# Binder side chains at the surface of a Zooshikella anti-sigma factor antagonist

The target was an anti-sigma factor antagonist from Zooshikella.

Target sequence: MFIEGNFPSSLCITYKFNDQDVIAFKSDLDIKTVQAAHPLIERVIEEADSNVLVDMSAVNFIDSSGITALLYLYKRLIKANRTLSLIGVKEQPLHLLHLFGVNQVLTFYDSLDTCIQALSSPVNQV

Starting minibinder sequence: KKRRSEEERNRRLAKLFMRLIYRAVNNPSLYRRLRKKGRSLEDFKDFFSQYFDEDGVDWDNPFFKTLAEIIYAFFRD

Predicted complex (target, then binder):
């Protein structure tokens, strides 16, 4: 028997990709989605030890609540020597995240494949 | 032209605030100092005003009010 609490999978799912934890948001990243996803976010922080990728390719809108949640996740991960990267940020979310300077703190990649290639290259051959 | 210049200045200020977050995450002493300053949003605004000239940050501007609240929440958690 599996119980996720009050987590609606229609808003956010998680999975493993190339040994990275992926959090994929499937709706607007606003206070409603952030609150619903909070238990899942806490589980990814507490029950995994890998770097985290947030897939925003299906996210067409973000507000200040969404930005705060991304920075909260970043803070929690850095304390554990884990990184946070954003995948597929486009249109309104890209504009807003750049407007508030979040690209100074978080790393953006166009796709999961581009991200994995970049994360593997800097340390694996030298 | 005035509007474009204001937007460029706002983006520069936002980058400086976010760089402070980045430094604080990598410097526990700085993080603790900023957390103590974050006992109220007004104290945090006063601290940041010292990093810019006298007409740098218009805290009545909804953009900077939102930015301050995001950063304040970051150090409170």
């Amino acid at each position: 028997m599996f119980i996720e609490g009050n987590f609606p999978s229609s808003l956010c799912i998680t999975y493993k990709f190339n040994d990275q934890d992926v959090i994929a948001f499937k709706s607007d990243l606003d206070i409603k989605t952030v609150q619903a996803a909070h238990p899942l976010i806490e589980r990814v922080i507490e029950e995994a030890d890998s770097n985290v990728l947030v897939d925003m390719s299906a996210v067409n809108f973000i507000d200040s609540s969404g930005i705060t949640a991304l920075l909260y996740l970043y803070k929690r991960l850095i304390k554990a020597n884990r990184t946070l990267s954003l995948i597929g940020v486009k249109e309104q979310p890209l504009h807003l995240l750049h407007l508030f300077g979040v690209n100074q703190v978080l790393t953006f990649y166009d796709s999961l494949d581009t991200c994995i290639q970049a994360l593997s290259s800097p340390v694996n051959q030298v | 032209k005035k509007r474009r210049s204001e937007e460029e200045r706002n983006r520069r200020l936002a980058k400086l605030f976010m760089r402070l977050i980045y430094r604080a995450v990598n410097n526990p002493s700085l993080y603790r100092r900023l957390r103590k300053k974050g006992r109220s949003l007004e104290d945090f605004k006063d601290f940041f005003s010292q990093y810019f000239d006298e007409d740098g940050v218009d805290w009545d501007n909804p953009f900077f009010k939102t930015l301050a609240e995001i950063i304040y929440a970051f150090f409170r958690d």

Nothing was measured in a lab: every structure and every effect described here came from computational prediction.

## 1. Ile70→Tyr

The binder swap Ile70→Tyr came out far behind the starting design in the prediction. From helix 4, isoleucine had rested against target Ser64, Ile67 and Phe100, whereas the tyrosine design could not be placed reliably on the target. The large ring probably did not fit a space suited to a compact aliphatic side chain. Ile70 stayed.

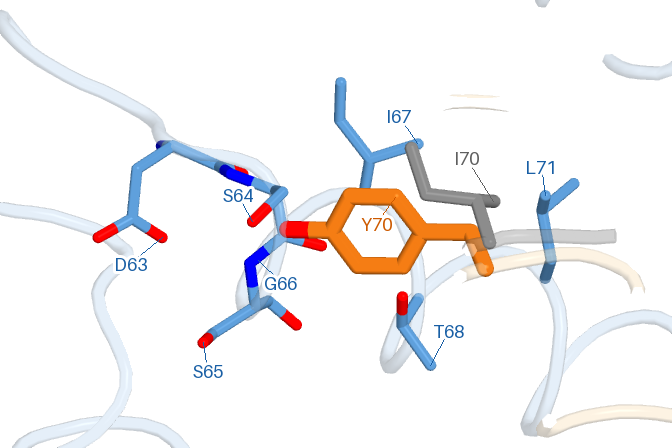
Ile70→Tyr laid onto the earlier pose, with the old side chain gray, the new one orange and target residues, including Ser64, Ile67 and Thr68, blue. These views use one predicted model apiece and draw its polar contacts as dashes; a bond that most other predictions lack is treated as absent in the text.

## 2. Tyr31→Phe

Tyr31→Phe, in binder helix 2, was predicted to be tolerated, leaving the design about level with the start. Tyrosine had leaned on target Lys75, while phenylalanine made no consistent contact. That interaction therefore seemed dispensable in this setting. The starting design remained the current lead.

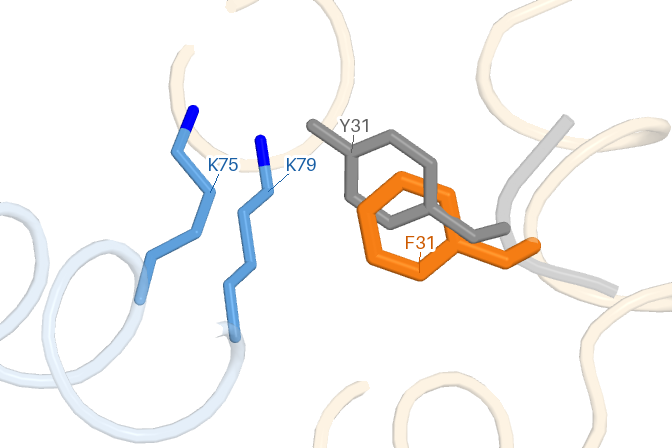
Tyr31→Phe near target Lys75 and Lys79.

## 3. Met18→Trp + Asp77→Tyr

Together, Met18→Trp + Asp77→Tyr were predicted to impair binding severely. Binder Met18, in helix 1, had nestled among target Leu71, Gly101, Val102 and Val105, while the binder's terminal Asp77 had only grazed target Tyr72 and Lys75. No dependable arrangement emerged for the new design. A rigid indole crowding the methionine site was a plausible cause, but the swaps were not tested separately. Both were dropped.

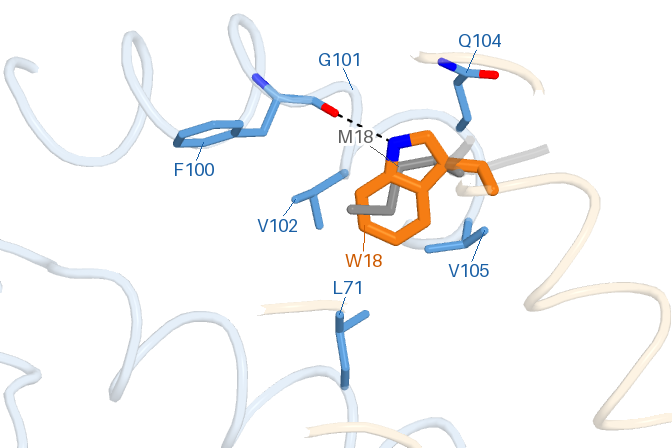
Met18→Trp among target Leu71, Gly101, Val102 and Val105.

## 4. Phe74→Leu

With Phe74→Leu in helix 4, the binder was predicted to bind much worse. Phenylalanine had lain against target Leu71 and Lys75, with a backbone hydrogen bond to Lys75, and without it the binder's position became uncertain. Leucine is also hydrophobic, so the site apparently needed the reach or flat face of the ring. Phe74 was retained.

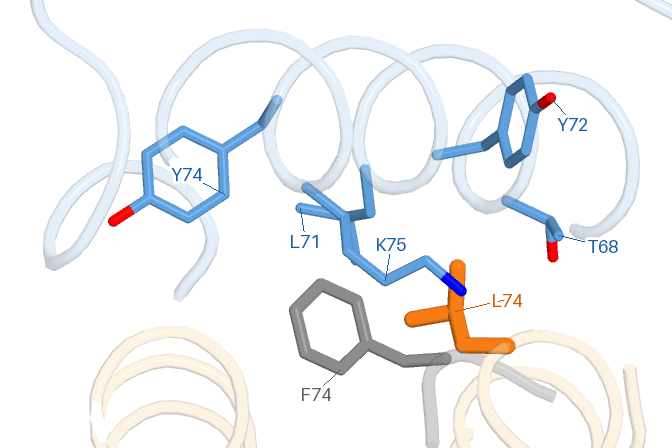
Phe74→Leu beside target Leu71, Tyr72 and Lys75.

## 5. Thr66→Phe

Thr66→Phe, also in binder helix 4, was predicted to be highly damaging. Threonine had touched target Phe100, and its replacement left no trustworthy model of the complex. Aromatic rings can pair favorably, but only with room to adopt the right geometry, which this position may have lacked. The current lead was unchanged.

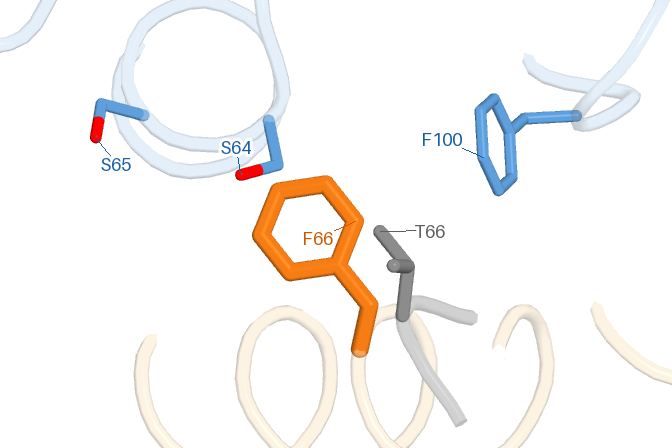
Thr66→Phe laid onto the earlier pose, near target Ser64, Ser65 and Phe100.

## 6. Val25→Lys + Tyr31→His

The design carrying Val25→Lys + Tyr31→His came out far behind in the prediction. Binder Val25, in helix 1, had met target Ile78, and binder Tyr31 had met target Lys75; the new contacts could not be assigned with confidence. Lysine may have put an unwelcome charge beside a hydrophobic residue and a nearby target lysine, although histidine could also have contributed. Neither swap was kept.

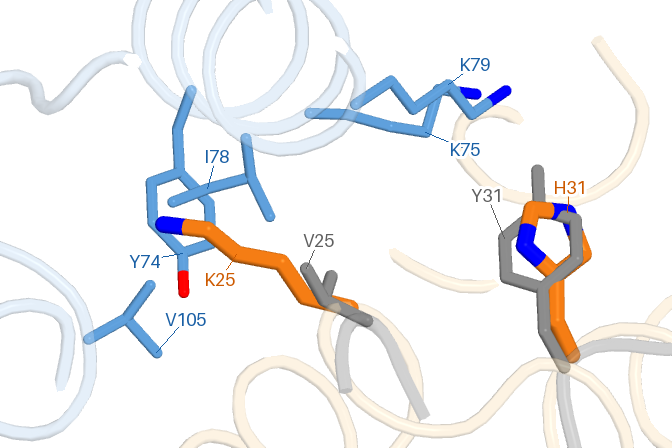
Val25→Lys + Tyr31→His laid onto the earlier pose, by target Tyr74, Lys75 and Ile78.

## 7. Arg11→Met

Arg11→Met, in binder helix 1, was predicted to improve binding. Both side chains rested on target Leu99, but methionine offered a flexible, nonpolar surface without arginine's charge, probably a better match for leucine. Elsewhere, target Phe100 gained contact with binder Met18 and lost it with binder Ile70, suggesting some resettling of the interface. This design became the current lead.

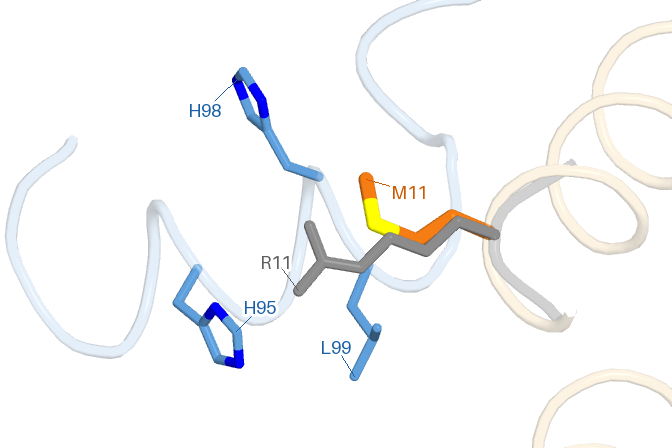
Arg11→Met beside target His95, His98 and Leu99.

## 8. Val25→Ala + Tyr31→Phe

Adding Val25→Ala + Tyr31→Phe was predicted to be advantageous. In the current lead, binder Val25 had touched target Tyr74 and Ile78, whereas alanine reached only Tyr74. Binder Phe31 still lay against target Lys75 but lacked the hydrogen bond that tyrosine had made there. Binder Met18 also traded contact with target Phe100 for Gln104.

These contacts did not readily explain the gain. Tyr31→Phe alone had been neutral, which hinted at a role for alanine, but that comparison predated Met11. Both swaps joined Met11 in the current lead.

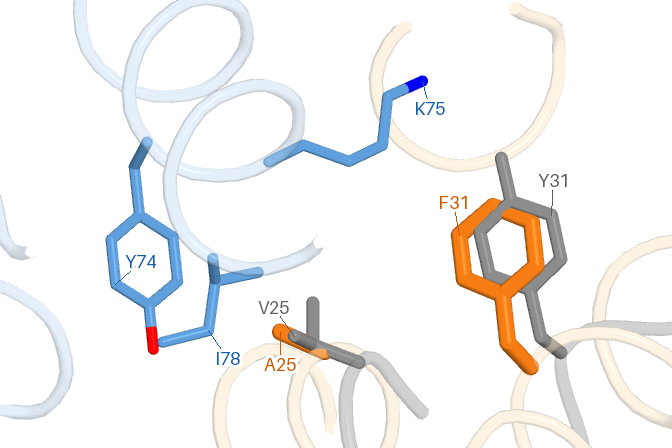
Val25→Ala + Tyr31→Phe with target Tyr74, Lys75 and Ile78.

## 9. Leu67→Asp

Leu67→Asp, in binder helix 4, was predicted to impair binding greatly. Leucine had helped cover target Phe100, and the aspartate design found no convincing placement. Burying a carboxylate against a nonpolar ring would strip away its water with little in return, a likely reason for the loss. Leu67 stayed.

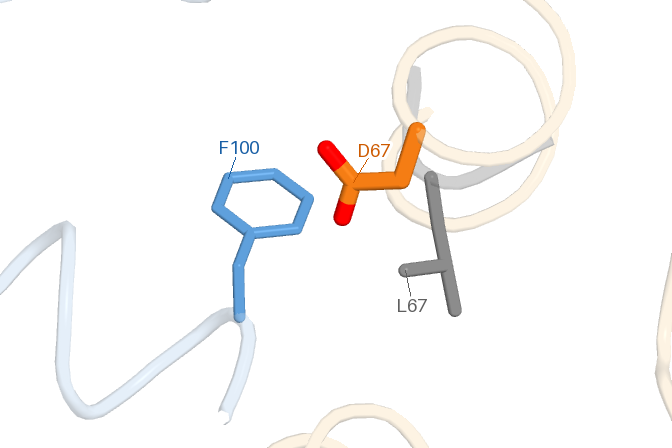
Leu67→Asp laid onto the earlier pose, next to target Phe100.

## 10. Asn26→His

Asn26→His, in binder helix 1, came out about even with the current lead in the prediction. Asparagine had only brushed target Tyr74 and Ile78, while histidine hydrogen-bonded to Tyr74 and settled against Ile78. The closer contact brought no evident benefit, perhaps because a bond at the rim merely replaces one to water. The swap was not carried forward.

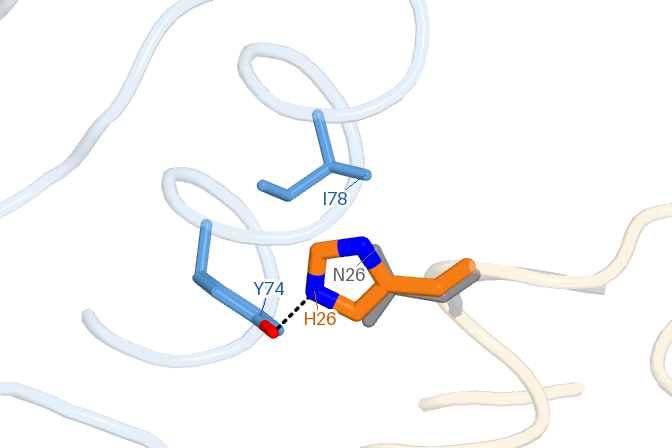
Asn26→His beside target Tyr74 and Ile78.

## 11. Ile70→His

The binder with Ile70→His was predicted to bind far worse. In the current lead, isoleucine had fitted against target Ser64 and Ile67; with histidine, no reliable complex was obtained. Histidine and the earlier tyrosine both put a flat ring with polar atoms here, so the site seemed to favor a branched, nonpolar shape. Isoleucine was kept.

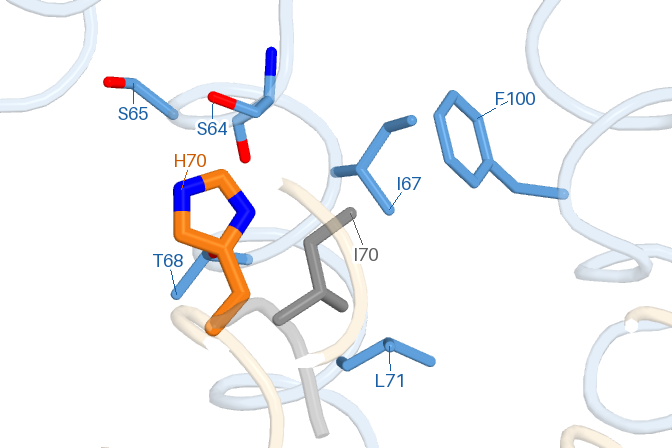
Ile70→His laid onto the earlier pose, among target Ser64, Ile67, Thr68 and Phe100.

## 12. Ile21→Leu

Ile21→Leu, in binder helix 1, made little difference to the prediction. Either isomer contacted target Val105, although binder Met18 lost its contact with target Gln104 after the swap. A hydrophobic side chain of this size apparently served regardless of where it branched. The current lead kept Ile21.

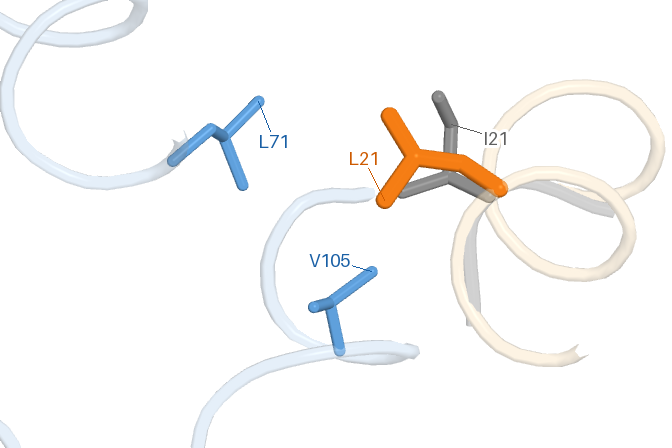
Ile21→Leu near target Leu71 and Val105.

## 13. Leu13→Ile + Lys15→Arg

The helix 1 pair Leu13→Ile + Lys15→Arg was predicted to be tolerated, without a gain. Binder position 13 had no persistent contact with the target before or after, and arginine lay along target Gln104 as lysine had. Both swaps preserved the side chain's general character, consistent with the level result. Neither was adopted.

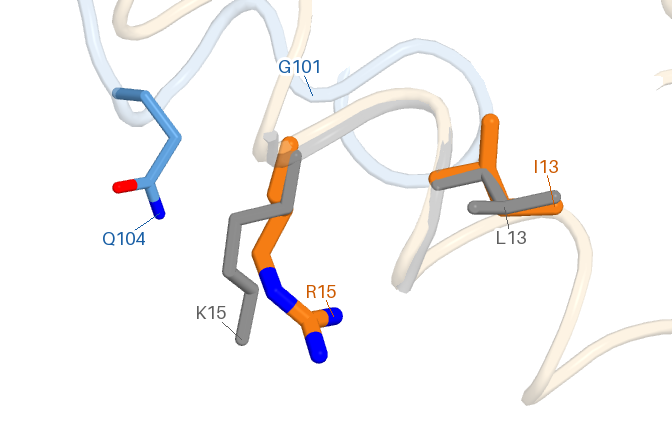
Leu13→Ile + Lys15→Arg with target Gly101 and Gln104.

## 14. Ala14→Ser + Asp77→Asn

Predicted binding was essentially unchanged by Ala14→Ser + Asp77→Asn. In binder helix 1, serine maintained alanine's contact with target Phe100, presumably because it was still small. At the binder's end, Asn77 rested on target Tyr72 and formed a backbone hydrogen bond with Lys75, both of which aspartate had scarcely reached. The added contacts yielded no net advantage, and the pair was set aside.

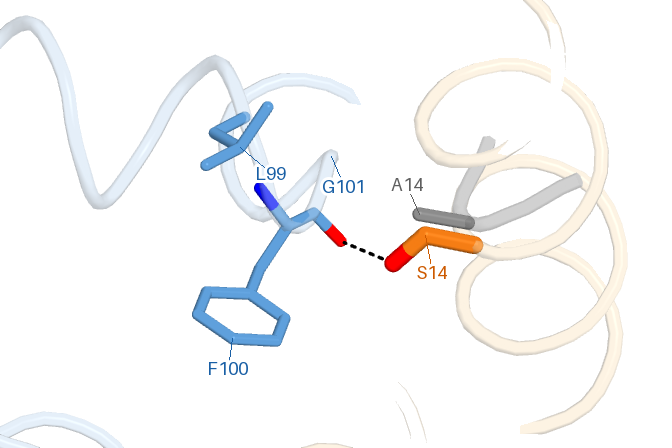
Ala14→Ser beside target Leu99, Phe100 and Gly101.

## 15. Asn26→His + Ala73→Ser

Combining Asn26→His + Ala73→Ser was predicted to be very damaging. Binder His26 now only skimmed target Tyr74. In binder helix 4, Ala73 had lightly touched target Thr68, whereas serine brushed Lys75 and Lys79. Binder Met18 and Tyr22 also lost their respective contacts with target Gln104 and Val105.

Because Asn26→His alone had been neutral on the same lead, the loss pointed to Ser73, by itself or in combination with His26. Its hydroxyl may have shifted how the helix sat. Both swaps were discarded.

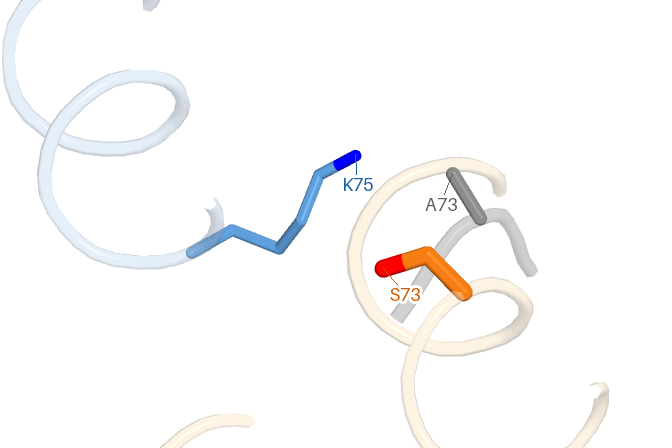
Ala73→Ser near target Lys75, with the old binder laid onto the new pose.

## 16. Ala25→Phe + Phe63→Pro

Ala25→Phe + Phe63→Pro left the design far behind in the prediction. Binder Phe25 kept alanine's contact with target Tyr74 and added Leu71 and Lys75, while binder Pro63, like phenylalanine before it, touched target Leu99 and Phe100. Binder Thr66 gained a contact, and Glu69 a hydrogen bond, with target Ser64. Binder Met18 gained target Phe100 but lost Gly101 and Gln104, and binder Lys15 also parted from Gln104.

Proline could have disturbed helix 4, or the bulky Phe25 could have displaced helix 1; their effects were not separable. The current lead stood.

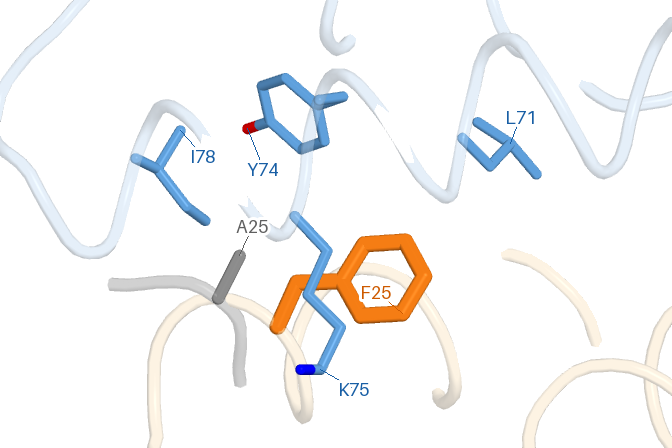
Ala25→Phe among target Leu71, Tyr74, Lys75 and Ile78.

## 17. Lys15→Asn

With Lys15→Asn in helix 1, the binder was predicted to bind about as well as the current lead. The shorter, neutral asparagine preserved the contact with target Gln104. Taken with the earlier arginine design, this suggested that neither length nor positive charge was essential here. Lys15 was retained.

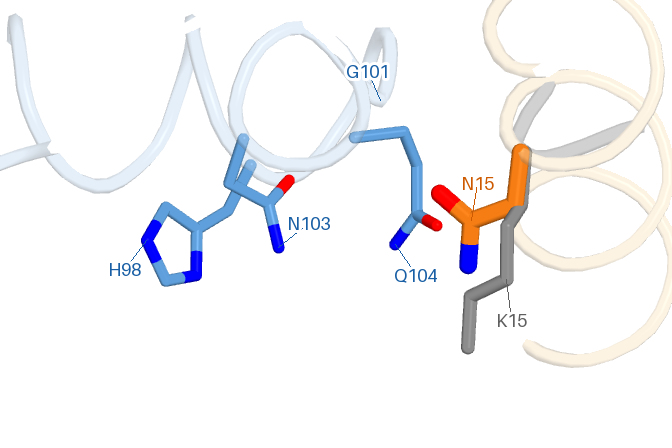
Lys15→Asn near target His98, Gly101, Asn103 and Gln104.

## The resulting binder and what the predictions favored

The best design overall was design 8, which carried Arg11→Met + Val25→Ala + Tyr31→Phe. It came out far ahead of the start in the prediction, with a confidently modelled interface.

Final sequence: KKRRSEEERNMRLAKLFMRLIYRAANNPSLFRRLRKKGRSLEDFKDFFSQYFDEDGVDWDNPFFKTLAEIIYAFFRD

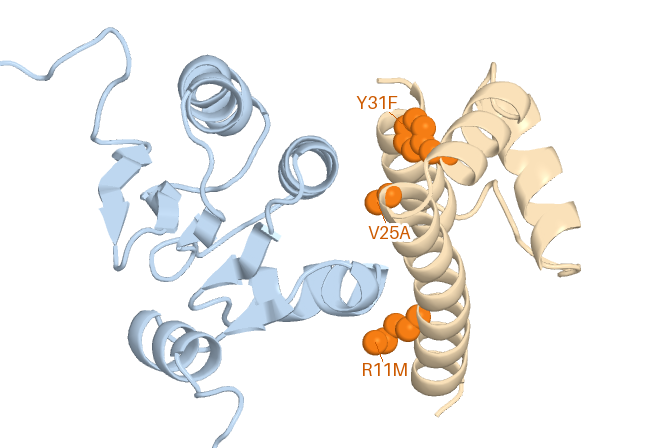
The whole final complex, with the target pale blue, the binder pale orange and the side chains changed by Arg11→Met + Val25→Ala + Tyr31→Phe as orange spheres.

The predictions favored a largely nonpolar, closely fitted face built from binder helices 1 and 4. Around target Leu99 and Phe100, this meant methionine in preference to arginine at binder position 11, a small residue at 14, compact threonine at 66 and hydrophobic leucine at 67, alongside Phe63. Target Ser64 and Ile67 were best matched by branched, aliphatic Ile70, and target Leu71 and Lys75 by aromatic Phe74. The binder's flexible Met18 occupied the patch around target Leu71, Val102 and Val105, supported by binder Ile21 and Tyr22, while binder Arg19 hydrogen-bonded to target Gln104. Near target Tyr74 and Lys75, the binder's small Ala25 and aromatic Phe31 were favored as a pair.

Binder positions 13, 15, 21, 26 and 77 could accept modest swaps, though new hydrogen bonds at the rim brought no predicted gain. The predictions argued against polar rings at 70, a bulky ring at 66, a negative charge at 67 and leucine at 74, and probably against serine at 73. Tryptophan at 18, lysine or phenylalanine at 25 and proline at 63 also warranted caution, although each appeared only in a paired swap.